# A minibinder against a DUF4397 domain-containing protein

The target is a DUF4397 domain-containing protein from a Marinimicrobia bacterium.

Target sequence: MRKTIWLLAGLLLFTMGCPSGDSTDEEEIALLQDLQFNYHQGLNNLYFSVQVESSFLSKKLQAVQALYFGFDTTQTADTLALNDAGITGDIISDDDVFSIKVSNDSNYVTYVLEPADTGKVYIKYLAQFGTVIKEQMTSFKMGNQGPRILSVSMPDTMRRPSGDSVVVGTIVVSLTDPDGHEDVQTCYLMFQKPDSTFSSGSPISLYDDGNEDFSMYLWDEVANDGKYSRYIIIDSSNPLGTYTSYFYARDYSGILSEPYITKLVVQ

Starting binder: MSEFDLDYEEDLKDGDKRYEFKGDDGEIVWITRFEYNGHTQYEVSAEDSEPSSLELKLAVFAEFVKKILN

Every structure and binding outcome here comes from prediction, not measurement.

## The helix face

The first candidate carries L58A and A62R in the binder's helix, where Leu58 rests against the target's Tyr217 and Ile233, and Ala62 against its Phe214. Set against the starting design, its predicted binding is superior, and it becomes the reference on which further mutations are made. Ala58 now meets target Phe214, while Arg62 reaches target Glu212. A closer fit or charge attraction may help, but their effects cannot be separated.

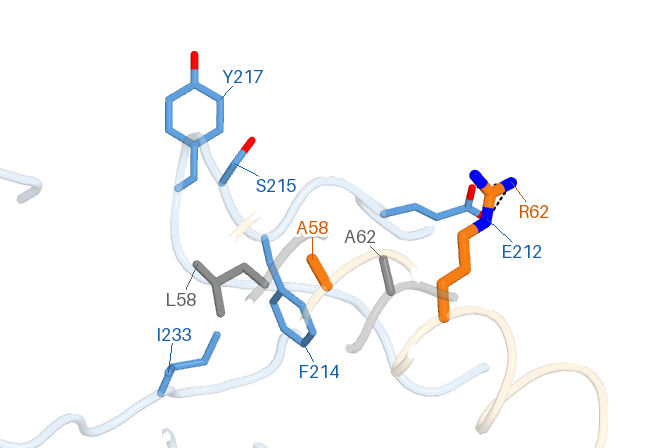
L58A and A62R near target Glu212, Phe214, Tyr217 and Ile233, with old side chains gray, new ones orange and target residues blue. Dashes in these pictures mark polar contacts in a single prediction; the text follows the consensus of the predictions, so the two can differ.

A58M lengthens the side chain touching target Phe214. Following this mutation, the binder is predicted to bind about as strongly as before, so Ala58 stays. Methionine reaches the target's Val168, Met216, Tyr231 and Ile233, yet this extra hydrophobic contact apparently earns little.

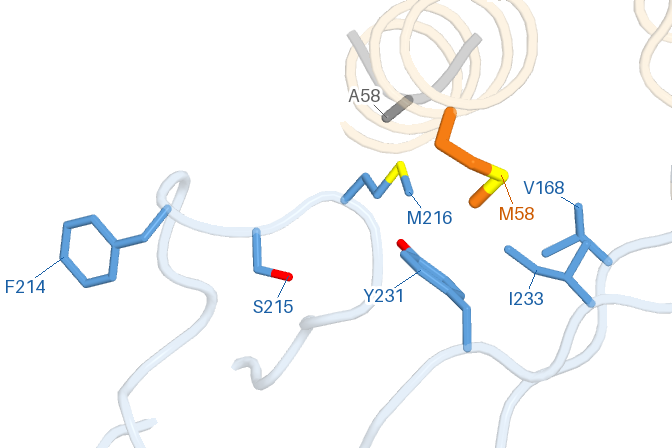
A58M among target Val168, Phe214, Met216, Tyr231 and Ile233.

E55H and F61E replace Glu55, which has no stable partner, and Phe61, which lies against target Val168, Phe214 and Tyr231. In this model, the pair appears to leave the binder far worse at binding. Neither new residue holds a contact, and the binder shifts position. The likelier cause is the exchange of an aromatic ring for a charge at a hydrophobic patch.

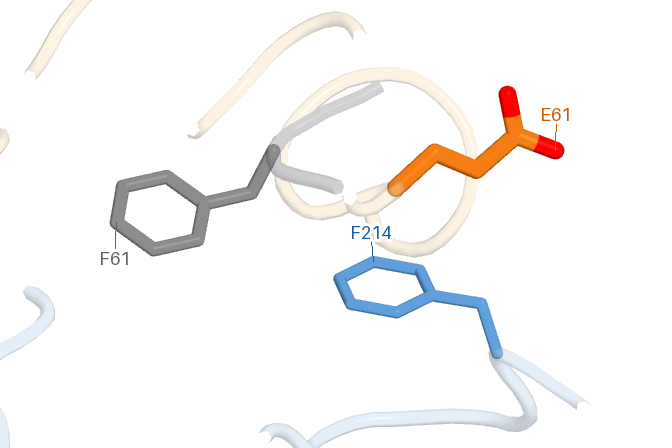
F61E near target Phe214, with the old binder laid onto the new pose.

## The paired strand and its neighbours

S45D removes a hydroxyl that hydrogen-bonds to target Ser165, while E55D shortens the unengaged Glu55. Should the binder carry both, its affinity is expected to hold roughly steady, and the reference stands. Asp45 still touches target Ser165 without the hydrogen bond, which suggests that bond is dispensable.

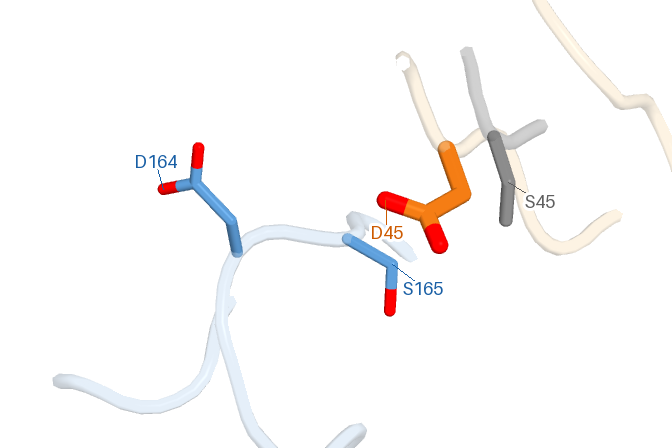
S45D beside target Asp164 and Ser165.

Y42L and V44M alter the strand that pairs with the target: Tyr42 bonds backbone to backbone with target Val168, and Val44 with target Val166, which it also leans on. Incorporating them is predicted to reduce affinity sharply. Both backbone bonds survive, although binder Ser45 loses its bond to target Ser165. Tyrosine and β-branched valine favor strand geometry, so their replacements may support the paired edge less well.

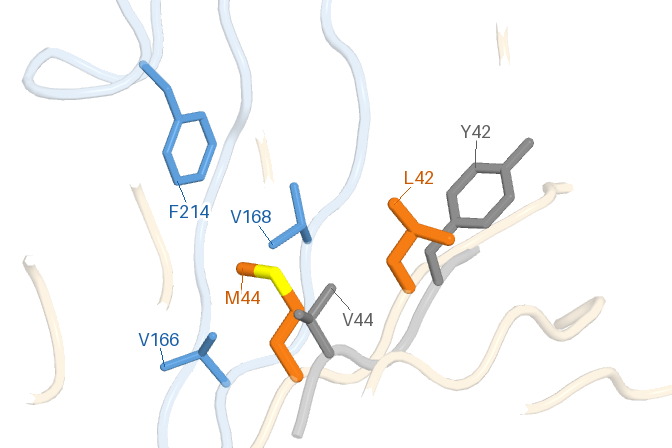
V44M and Y42L with target Val166, Val168 and Phe214.

The next candidate combines F34L, K57R and A58V. In the reference, Phe34 touches target Arg159, Lys57 bonds to the backbone of target Asp164 and touches target Val166, and Ala58 meets target Phe214. Its computed binding proves far inferior. Arg57 gains a salt bridge to target Asp164 and Val58 meets target Met216, but Leu34 makes no lasting contact and binder Glu43 loses its salt bridge to target Arg159. Any of the three could be responsible; the new ion pair does not rescue the combination.

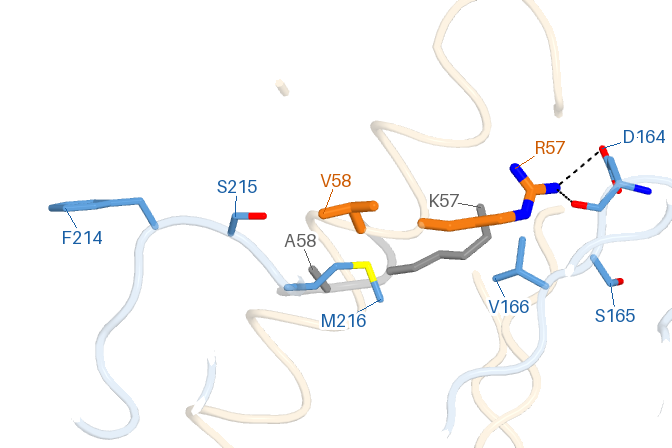
K57R and A58V near target Asp164, Val166, Phe214 and Met216.

F34P, N37A and Y42L change residues that respectively touch the target's Arg159, hydrogen-bond to its Thr157 and pair with its Val168. Following these mutations, the binder is predicted to bind far more weakly. It cannot be placed reliably, so its new contacts are unknown. Proline lacks the amide hydrogen used in sheet pairing and may disrupt the binder's own fold.

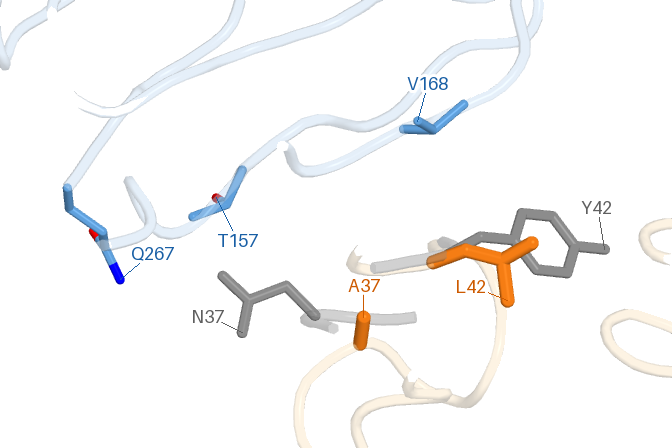
Y42L and N37A with target Thr157, Val168 and Gln267.

P51D replaces a loop proline with no persistent target contact. In this model, it appears to leave the binder no better or worse at binding, and it is not retained. Asp51 is equally unengaged, consistent with a tolerant site outside the interface.

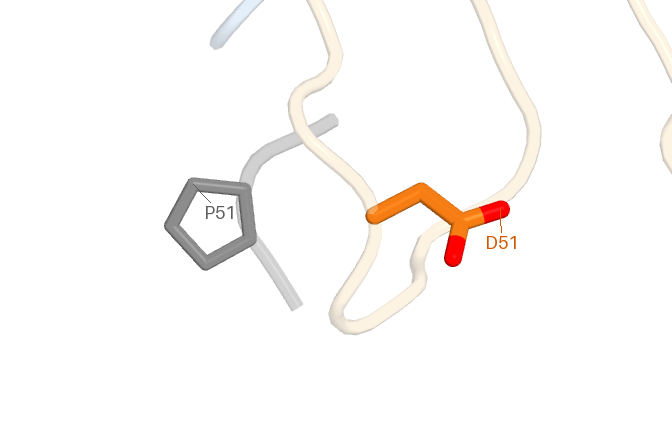
P51D, with the old binder laid onto the new pose and no target residue close enough to draw.

Q41L and Y42K return to the paired strand. Gln41 hydrogen-bonds to the backbone of the target's Thr157 and touches its Met158 and Val167, while Tyr42 pairs with its Val168. Should the binder carry both mutations, its affinity is expected to fall steeply. No dependable binding arrangement emerges. Leucine cannot reproduce glutamine's side-chain hydrogen bonding, and losing the neighbouring tyrosine may compound the damage.

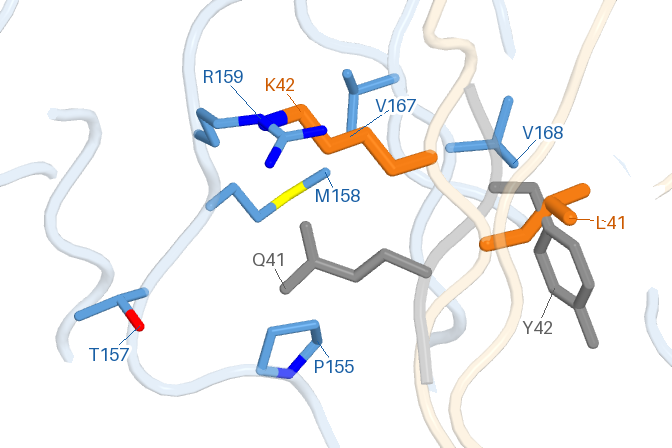
Q41L and Y42K laid onto the earlier design's pose, near target Thr157, Met158, Val167 and Val168.

Y42R and E55K place positive charges at Tyr42, the backbone partner of target Val168, and at the contact-free Glu55. Incorporating them is predicted to reduce affinity. Arg42 keeps the backbone bond and Lys55 remains free, while binder Gln41 gains a hydrogen bond and Ser45 loses one. These contacts do not readily explain the decline.

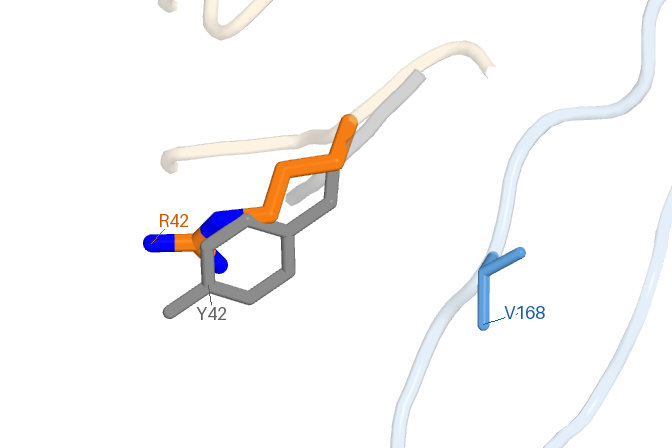
Y42R opposite target Val168.

## The turn and the flanks of the sheet

Y36L replaces a tyrosine that lies across the target's Thr157, Met158 and Arg159 and both touches and hydrogen-bonds to its Gln267. Set against the reference, this candidate shows superior predicted binding and takes its place. Leu36 retains only target Thr157 and Arg159. Nearby, binder Asn37, His39 and Gln41 gain contacts with target Asp156, Met154 and Pro155 respectively, although others lapse, including binder Glu43's salt bridge. The smaller side chain may let the turn settle against this target loop.

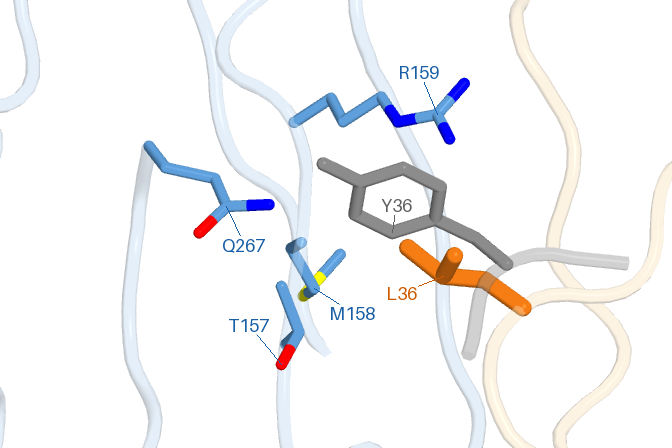
Y36L beside target Thr157, Met158, Arg159 and Gln267.

Y42H, S53N and A59V come together. Tyr42 now rests on target Val168 as well as pairing with it, Ser53 hydrogen-bonds to target Asp164, and Ala59 has no regular partner. Following these mutations, the binder is predicted to bind more weakly. His42 keeps only the backbone bond, neither Asn53 nor Val59 engages, and binder Lys57 loses a salt bridge to target Asp164. Either the missing tyrosine or the looser hold on that aspartate could account for this.

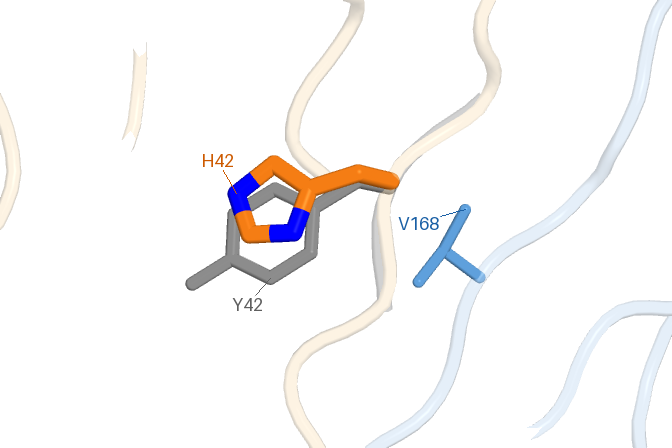
Y42H opposite target Val168.

H39Q and S49P replace His39, which bonds to the backbone of target Met154 and touches both it and Pro155, and Ser49, which touches target Asp164. In this model, they appear to leave the binder worse at binding. Gln39 bonds to the target backbone at Met154 and Asp156, but target Asp164 loses its contact with binder position 49, its hydrogen bond with Ser53 and its salt bridge with Lys57. Proline may reshape the loop leading into the helix.

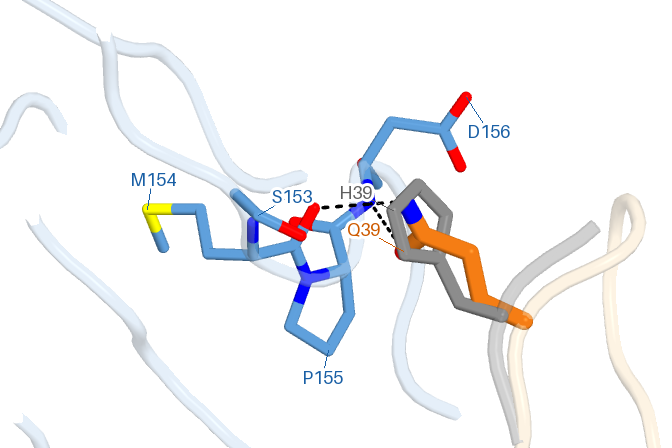
H39Q alongside target Ser153, Met154, Pro155 and Asp156.

Another candidate joins H39Q with N37G and A59Q. Beforehand, His39 holds target Met154 and Pro155, Asn37 hydrogen-bonds to target Asp156, and Ala59 is unengaged. Should the binder carry all three, its affinity is expected to rise, and this becomes the reference. Gly37 bonds backbone to backbone with target Asp156. Gln39 touches target Pro155 and Thr170, bonding to the latter's backbone, while Gln59 stays free. Glycine may permit a better-fitting turn, but no mutation is isolated, and H39Q also occurs in the preceding, poorer candidate.

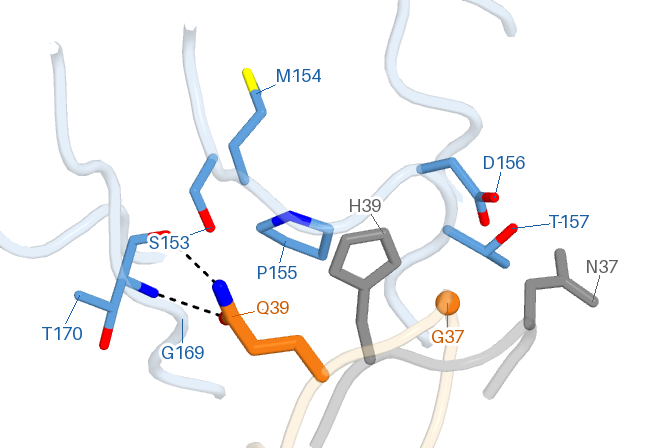
H39Q and N37G near target Pro155, Asp156, Thr157 and Thr170.

## The helix and the outlying loops

F61V shrinks the side chain lying on target Val168 and Tyr231, and N70H changes a terminal residue without a stable contact. Incorporating the pair is predicted to reduce affinity. Val61 retains only target Tyr231, His70 grazes target Glu221, and binder Ser53 loses its bond to target Asp164. Together with the F61E candidate, this suggests that position 61 needs reach as well as hydrophobicity.

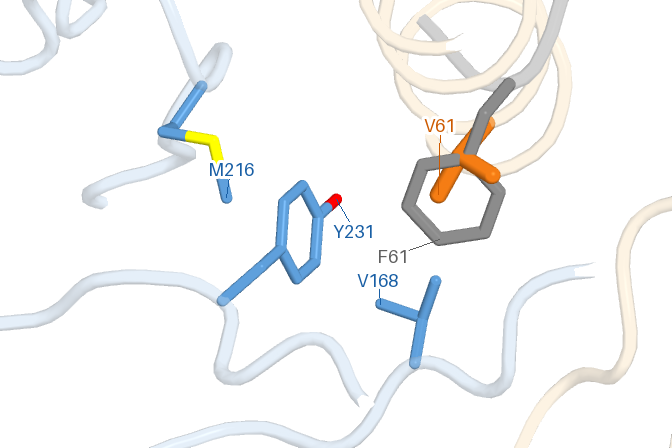
F61V with target Val168, Met216 and Tyr231.

D25E lengthens a loop aspartate that has no sustained contact with the target. Compared with the reference, its computed binding is essentially indistinguishable, so Asp25 stays. Glu25 also finds no partner, as expected of a conservative change outside the interface.

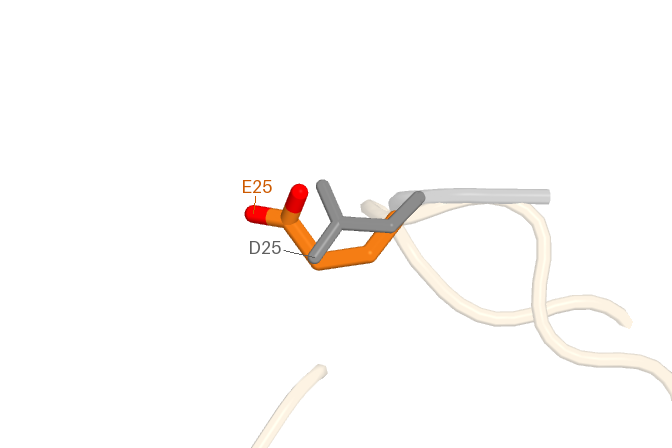
D25E, with no target residue close enough to draw.

## The interface as a whole

The best design carries Y36L, N37G, H39Q, L58A, A59Q and A62R. It is predicted to bind far better than the starting design, and its interface is modelled with confidence.

Its sequence: MSEFDLDYEEDLKDGDKRYEFKGDDGEIVWITRFELGGQTQYEVSAEDSEPSSLELKAQVFREFVKKILN

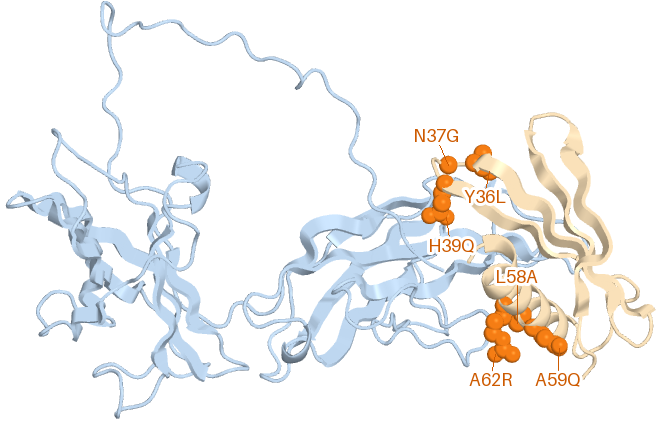
The whole complex, with the target pale blue, the binder pale orange and side chains that differ from the start as orange spheres.

The predictions favor a binder strand whose positions 42 and 44 pair with target Val168 and Val166, with Gln41 bonding to the backbone of target Thr157. Tyr42 and Val44 are worth keeping: every candidate lacking the tyrosine fares worse, even when pairing survives, although neither residue is changed alone.

Along the target's Pro155 to Arg159, they favor leucine over tyrosine at binder position 36, with Phe34 retained and Gly37 and Gln39 in combination. On the helix, they favor a large hydrophobic ring at 61 against target Val168 and Tyr231, and the hydrogen-bond donors Ser53 and Lys57 facing target Asp164. Position 58 accepts alanine or methionine; neither Ala58 nor Arg62 keeps a steady contact in the best design.

The predictions argue against a small or charged residue at 61 and, more tentatively, proline at 34 or 49, all judged from combined mutations. They also give no reason to pursue extra contacts or salt bridges for their own sake.